The target is the [ribosomal protein bS18]-alanine N-acetyltransferase from Fibrobacter.

Target sequence: MLLREMTENDLPQVLELQRELAFQDWNEKQFLSEIRASYAYCVVCEDEAKLLGYAIFHLLGPDSELLSIATRASEQRKGIGSQLLKAGLDKLTENGDQCFLEVRDGNAKARAFYEKHGFKLYSVRKKYYSDGEDAALYKFCR

Starting minibinder, 75 residues: DLVEEVKNYDPKLFRRLQRGYIPTVKFEMRLGIRNGRKVVIIEKTFEDGITYIYYIYFNDEGELEIDVERKEPSQ

In silico complex, binder last:
């Protein structure tokens, strides 16, 4: 099991995983833009060329954010999400040791996961999503 | 102008850099020159007195670059 930076060659499996989980609808151009961005940290977890999960962070000081994190449902019990999250949070320096994320208010499983990794509820953004669901905004501080 | 180019390149990111999640006590956005290159400069000062300076520009490949500096408060 290996953590490494995402490359363009990972995109077929990244898009496949996104479809499997049905939580996001980024297209290839959107992922490619993040891979090329100097302020982005795009990490994958793989095992013998099989993509097990990925995460995308922006590292921008106090405006740093976890934009996306996904793991295969079949691989959840192996700590892959935790490793991906920790990898991005370890990239935070003392010059920007804060990180934010937005998650559906009703997604109790995701919220519990972030809370276990040191994220704390910071605020709630009303009717943030197109279907009218609120967003829970979480903050990580080192 | 450069500000509009940056805004059009990634509107969601631009809004986050302007407003962010944490309130500021001081905010400034201006145009400047850094290392011979036109940049948008965003300065944000937070309640603890720490200032962050974002230098936003396009590299020679036309990709957006953002450098971040951190300044301790005076005294």
């Amino acid at each position: 099991m290996l953590l490494r930076e995402m490359t363009e060659n990972d995109l077929p499996q990244v898009l496949e995983l996104q479809r499997e989980l049905a939580f996001q609808d980024w297209n290839e151009k959107q992922f490619l833009s993040e891979i090329r961005a100097s302020y982005a940290y795009c990490v994958v977890c793989e095992d013998e060329a099989k993509l097990l999960g990925y995460a995308i962070f922006h590292l921008l000081g106090p405006d740093s954010e976890l934009l996306s994190i996904a793991t295969r449902a079949s691989e959840q019990r192996k700590g892959i999400g935790s490793q991906l999250l920790k990898a991005g949070l370890d990239k935070l320096t003392e010059n920007g040791d804060q990180c934010f994320l937005e998650v559906r208010d009703g997604n109790a499983k995701a919220r519990a996961f972030y809370e276990k990794h040191g994220f704390k509820l910071y605020s709630v953004r009303k009717k943030y999503y197109s279907d009218g669901e609120d967003a829970a905004l979480y903050k990580f501080c080192r | 102008d450069l500000v509009e180019e940056v805004k059009n390149y990634d509107p969601k990111l631009f809004r986050r850099l302007q407003r962010g999640y944490i309130p500021t006590v001081k905010f400034e956005m201006r145009l400047g020159i850094r290392n011979g290159r036109k940049v948008v400069i965003i300065e944000k000062t937070f309640e603890d007195g720490i200032t962050y300076i974002y230098y936003i520009y396009f590299n020679d490949e036309g990709e957006l670059e953002i450098d971040v500096e951190r300044k301790e408060p005076s005294q």

All structures and binding effects here are computed estimates that would need confirming by experiment.

## Step 1: Lys44 to Asn

Lys44, on the binder's second strand, forms a salt bridge with target Asp63. Per the model, mutating it to Asn probably lowers affinity a great deal. Asn44 makes no lasting contact, and binder Tyr54 also loses its hydrogen bond to Asp63. The short, neutral amide likely cannot replace a long, positive side chain here, and new contacts elsewhere don't compensate. The starting sequence remains the working design.

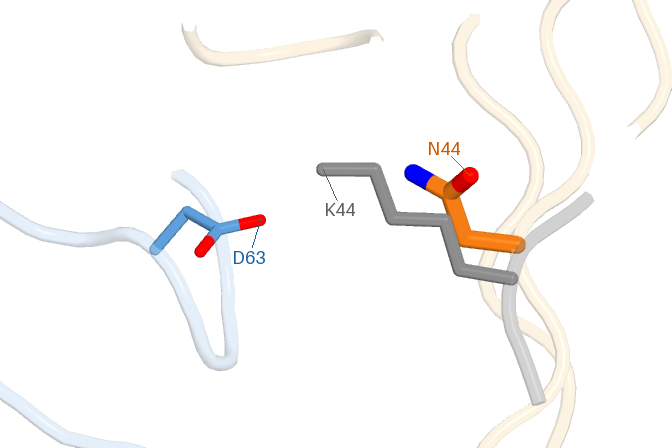
Lys44 to Asn beside target Asp63, with the old side chain in gray, the new one in orange and the target in blue. In every panel, a dashed line is a polar contact in that particular model; a bond that most other predictions lack is treated as absent in the text.

## Step 2: Arg16 to His

Arg16, on the binder's second helix, lies against target His58 and Glu65, hydrogen bonding to the first and forming a salt bridge with the second. With His here, the predicted interface is much worse than the working design's. His16 only hydrogen bonds to the backbone of target Asp63. Being shorter and mostly uncharged, it is probably a poor partner for the target's Glu65, so Arg stays.

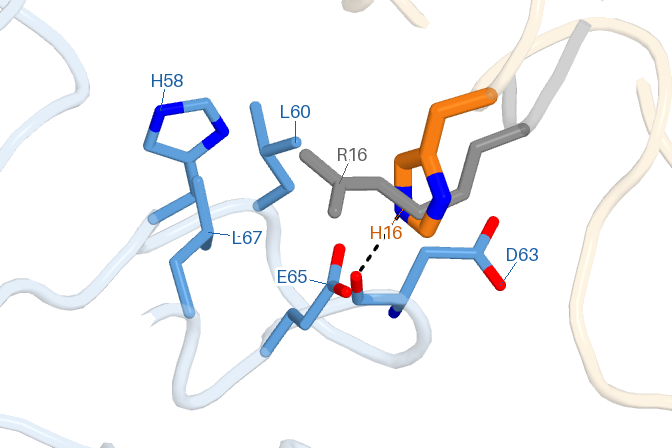
Arg16 to His, with target His58, Asp63 and Glu65.

## Step 3: Phe46 to Tyr

Phe46, on the binder's second strand, rests against target Pro62. If Tyr is introduced, the forecast is improved binding. Tyr46 sits on the same proline, so the contacts don't explain the gain, though the hydroxyl may suit the polar surroundings near target Asp63. The mutation joins the working design.

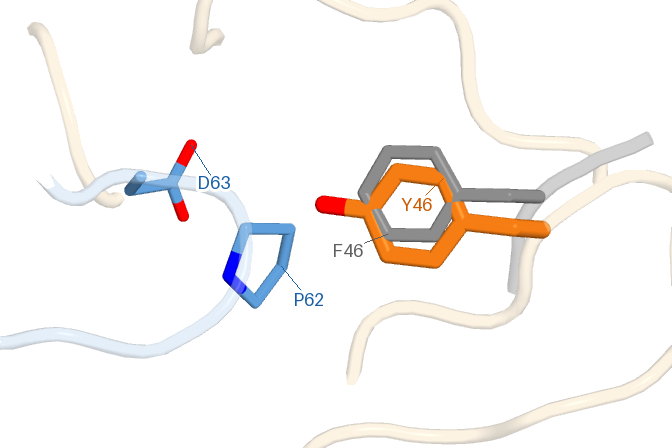
Phe46 to Tyr, with target Pro62 and Asp63.

## Step 4: Ile22 to Val

Ile22 sits in a binder loop and leans on target Phe100. The Val variant is predicted to engage the target far less strongly than the working design. Val22 still touches Phe100 and adds target Pro62, while binder Tyr54 loses its bond to target Asp63, among other shifts. Removing a methyl group may loosen the fit, but the contacts hardly account for so large a drop. Ile stays.

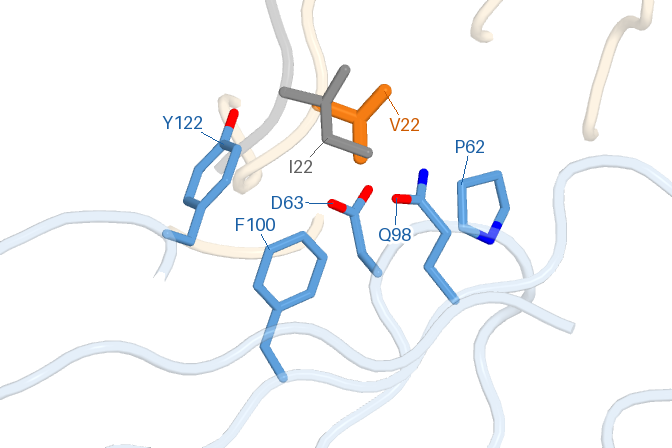
Ile22 to Val, with target Pro62, Gln98 and Phe100.

## Step 5: Gly20 to Asn

Gly20, in the same binder loop, only grazes target Asp63. The model flags Asn here as a possible large loss of affinity. Asn20 finds no stable partner, and neighboring Tyr21 loses its contacts with target Glu65 and Leu137 while settling against target Tyr122. Glycine may allow a loop shape that positions Tyr21 well, and it is kept.

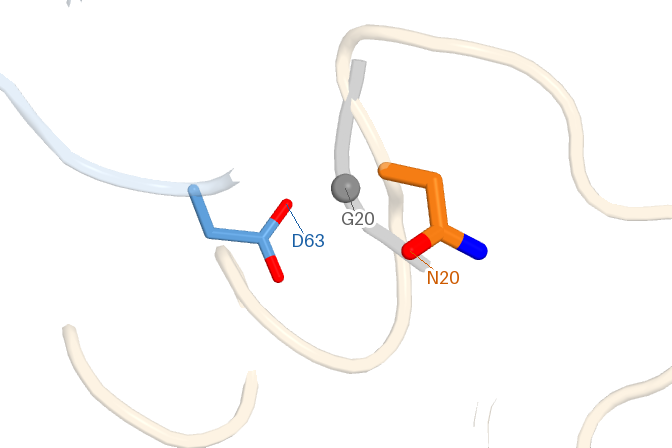
Gly20 to Asn, with target Asp63.

## Step 6: Tyr46 to Ser

Binder Tyr46, adopted in step 3, covers target Pro62. According to the model, Ser probably cuts affinity sharply. Ser46 makes no consistent contact, and binder Tyr21 loses its hold on target Tyr122 and Leu137. Since Phe and Tyr both reach the proline, a hydroxyl seems to be of little use without the ring. The working design keeps Tyr.

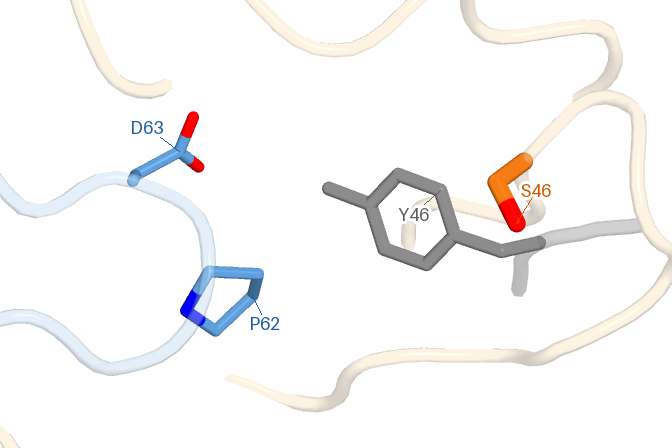
Tyr46 to Ser, with target Pro62 and Asp63.

## Step 7: Tyr52 to Leu

Tyr52, on the binder's third strand, also lies against target Pro62. The computed interface with Leu is far poorer than the working design's. Leu52 still touches the proline, but other contacts rearrange: binder Val68 leaves target Leu60, and binder Arg70 leaves target Asn95. A branched side chain may seat the sheet differently than a flat ring does. Tyr stays.

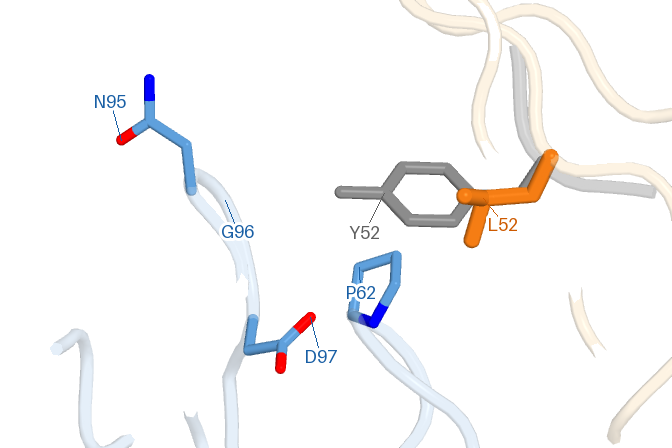
Tyr52 to Leu, with target Pro62, Asn95, Gly96 and Asp97.

## Step 8: Glu63 to Lys

Glu63, on the binder's fourth strand, rests against target Arg36. If Lys goes in, binding is expected to suffer. Lys63 still touches Arg36, but two positive charges now sit where opposite ones did, making repulsion the likely cause. The mutation is dropped.

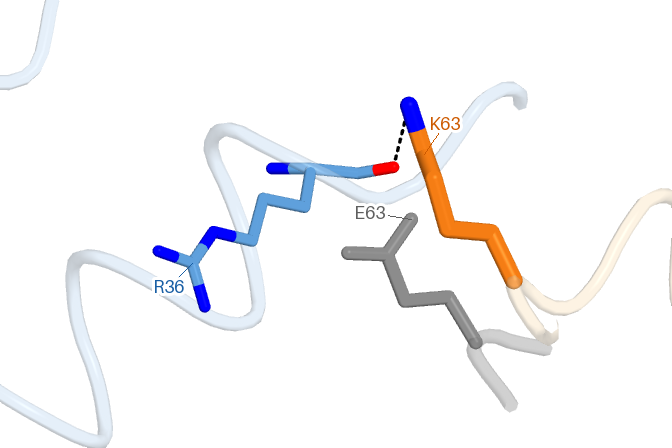
Binder Glu63 to Lys, with target Arg36.

## Step 9: Tyr54 to Arg

Tyr54, on the binder's third strand, lies on target Leu60 and hydrogen bonds to both its backbone and target Asp63. The Arg variant is modelled as binding less strongly than the working design. Arg54 keeps the backbone bond and forms a salt bridge with Asp63, but neither it nor binder Val68 packs against Leu60. The new charge pair apparently doesn't repay the lost hydrophobic contact, so Tyr stays.

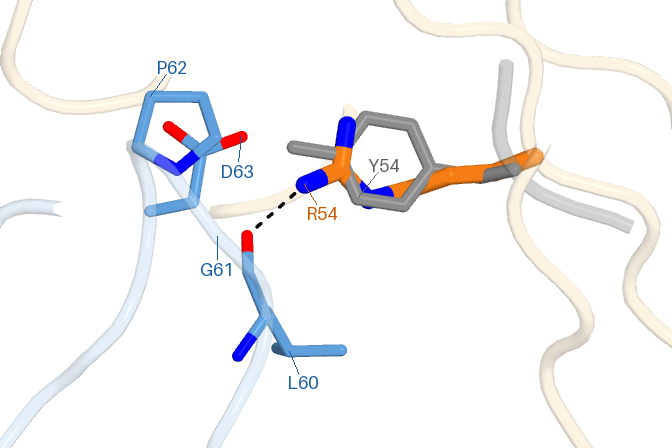
Tyr54 to Arg, with target Leu60, Gly61, Pro62 and Asp63.

## Step 10: Glu65 to Gln

The binder's own Glu65, on its fourth strand, hydrogen bonds to target Ser38. The prediction flags Gln as a possible affinity gain. Gln65 keeps that bond and adds others to the backbone of target Arg36 and Ser38. Binder Glu63 also gains a salt bridge with Arg36, and binder Tyr52 reaches target Gly61 and Asp97. A plausible reason is that an amide can donate hydrogen bonds to backbone carbonyls, which a carboxylate cannot. Gln65 joins Tyr46 in the working design.

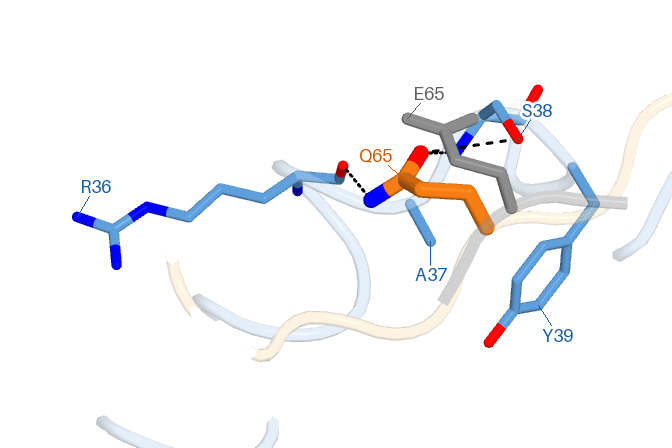
Binder Glu65 to Gln, with target Arg36, Ala37, Ser38 and Tyr39.

## Step 11: Arg70 to Lys

Arg70, on the binder's fourth strand, now forms a salt bridge with target Glu94 and bonds to the backbone of target Asn95. Per the model, Lys probably leaves affinity about the same. Lys70 gives up the salt bridge but hydrogen bonds to target Thr93 and the backbone of Glu94 and Asn95. This target loop seems to accept either positive donor. With no clear gain, Arg stays.

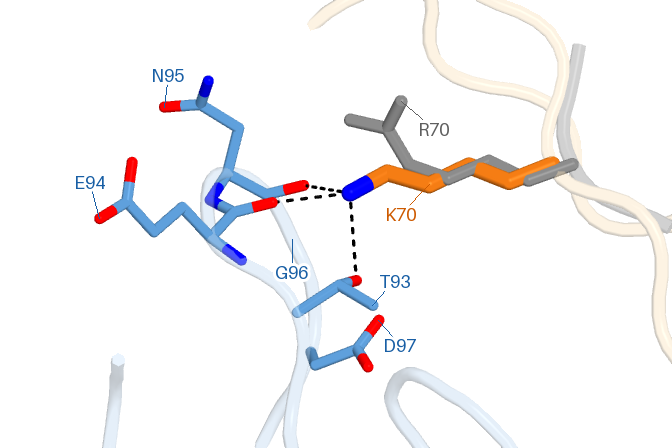
Arg70 to Lys, with target Thr93, Glu94 and Asn95.

## Step 12: Arg16 to Lys

In the working design, Arg16 bonds to target His58 and the backbone of target Asp63, and pairs with target Glu65. The predicted interface with Lys is about equally good. Lys16 loses both hydrogen bonds but still touches Asp63 and keeps the salt bridge. Set beside the His result, this suggests that what matters is a positive charge reaching the target's Glu65. Arg is retained.

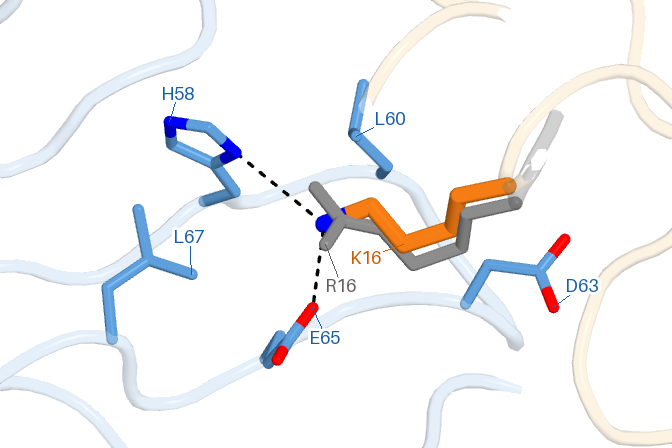
Arg16 to Lys, with target His58, Asp63 and Glu65.

## Step 13: Gln65 to Val

Binder Gln65 hydrogen bonds to target Arg36 and Ser38. If Val replaces it, the computed verdict is weaker binding. Val65 merely brushes Ser38, and the contacts that binder Tyr52 and Glu63 gained in step 10 disappear. Valine's side chain cannot hydrogen bond, which supports the idea that the amide is doing useful work. Gln stays.

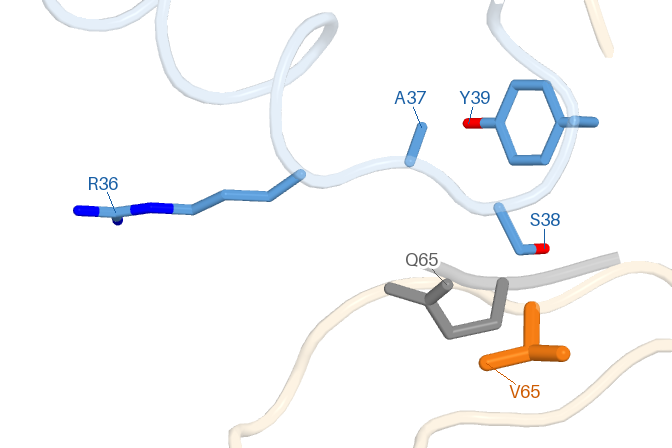
Gln65 to Val, with target Arg36, Ala37, Ser38 and Tyr39.

## Step 14: Val68 to Asn

Val68, on the binder's fourth strand, touches target Leu60. The Asn variant is expected to engage the target about as strongly as the working design. Asn68 only skims target Leu59, while binder Tyr46 takes over from Tyr54 in bonding to target Asp63. Valine's contact with Leu60 therefore looks dispensable, but the mutation brings no advantage and isn't kept.

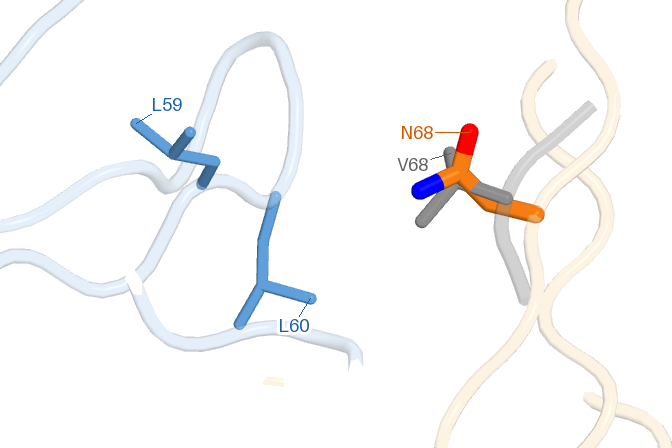
Val68 to Asn, with target Leu59 and Leu60.

## Step 15: Tyr54 to Arg, alongside Gln65

This mutation returns in a binder that now carries Gln65, with Tyr54 still contacting target Leu60 and Asp63. The model flags a possible affinity loss. Arg54 holds only the bond to the Leu60 backbone, with no salt bridge this time, and binder Arg70 loses target Glu94. Both Arg variants remove the ring from Leu60, which is the likeliest shared cause. Tyr stays.

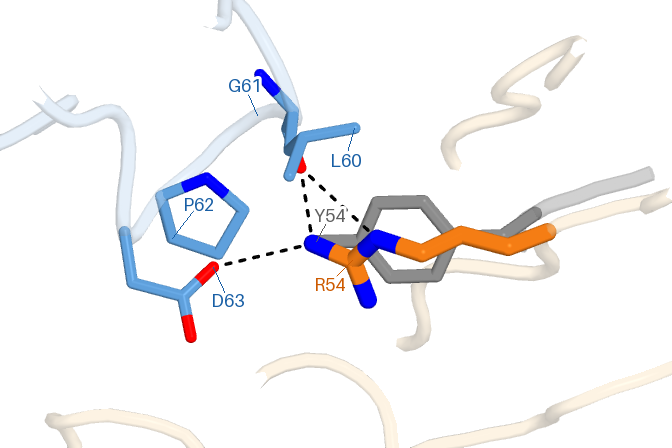
Tyr54 to Arg, with the target stretch from Leu60 to Asp63.

## Step 16: Val68 to Ile

Binder Val68, still against target Leu60, is enlarged by one carbon to Ile. Going by the model, affinity probably changes very little. Ile68 keeps the contact, and binder Leu17 meets Leu60 as binder Ile66 leaves it. With both Asn and Ile tolerated, position 68 appears permissive. The working design keeps Val.

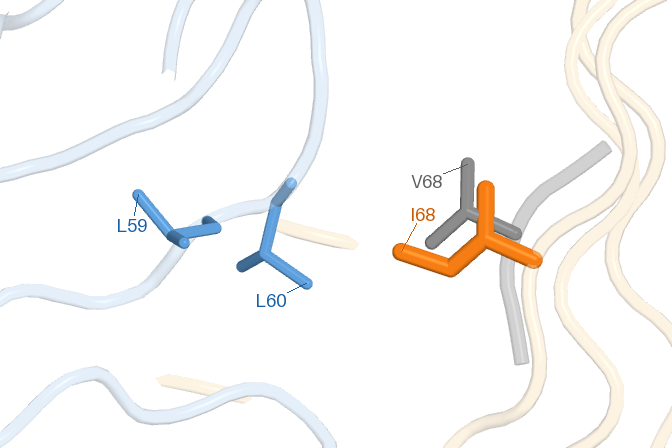
Val68 to Ile, with target Leu59 and Leu60.

## Step 17: Tyr52 to Phe

Binder Tyr52 lies over target Gly61 and Pro62 and hydrogen bonds to target Asp97. With Phe, the predicted interface roughly matches the working design's. Phe52 loses the hydrogen bond, keeps both packing contacts and adds target Gly96. Given how poorly Leu fares, the aromatic ring seems to matter more than the hydroxyl. Tyr is retained.

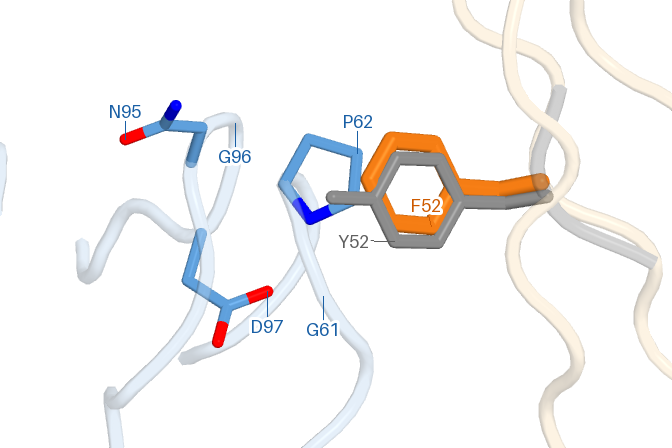
Tyr52 to Phe, with target Gly61, Pro62, Gly96 and Asp97.

## Step 18: Arg16 to Phe

Binder Arg16 contacts target His58, Asp63 and Glu65. If Phe is introduced, the prediction is impaired binding. Phe16 settles against target Leu60 and Asp63 but makes no salt bridge or hydrogen bond. Both substitutions that lose the salt bridge do worse, while Lys keeps it and holds level, so charge is probably the main requirement. Arg stays.

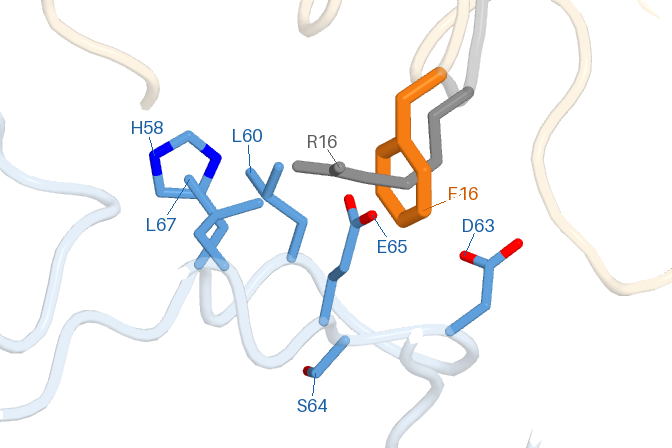
Arg16 to Phe, with target His58, Leu60, Asp63 and Glu65.

## What the predictions favor

The best design overall carries Phe46 to Tyr and Glu65 to Gln. It is predicted to bind far better than the starting design, and its interface is modelled with confidence.

Final sequence: DLVEEVKNYDPKLFRRLQRGYIPTVKFEMRLGIRNGRKVVIIEKTYEDGITYIYYIYFNDEGELQIDVERKEPSQ

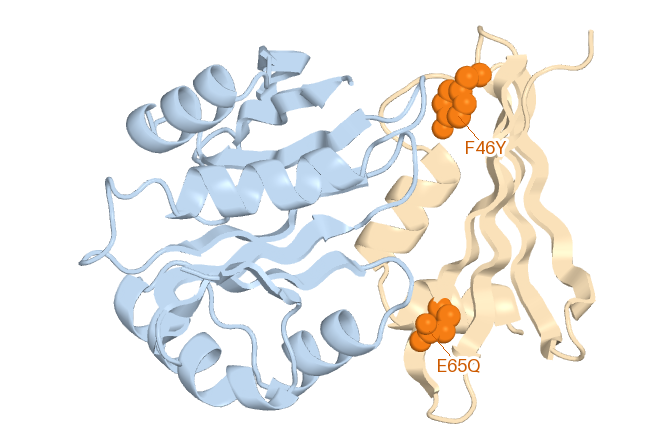
The final complex, with the target in pale blue, the binder in pale orange and the mutated side chains, Tyr46 and Gln65, as orange spheres.

The predictions favor aromatic rings around the target loop from Leu60 to Pro62: Tyr at binder position 46, Tyr or Phe at 52, and Tyr at 54. Beside them, they favor long, positive side chains facing the target's acids, with Lys44 reaching target Asp63 and Arg or Lys at 16 reaching target Glu65.

On the binder's fourth strand, the preferred residues are Gln65, for hydrogen bonds around target Ser38, and Glu63, opposite target Arg36. The binder loop does best with Gly20 and Ile22 left in place on either side of Tyr21, next to target Phe100. There is more freedom at binder position 68, which tolerates Asn or Ile, and at 70, which tolerates Lys.

The changes to avoid, by these predictions, are replacing the rings with nonaromatic side chains, removing the charge at binder position 16 or 44, putting a positive charge against target Arg36, and trading the amide at 65 for a small hydrophobic group. Even trimming Ile22 to Val carries a large predicted cost.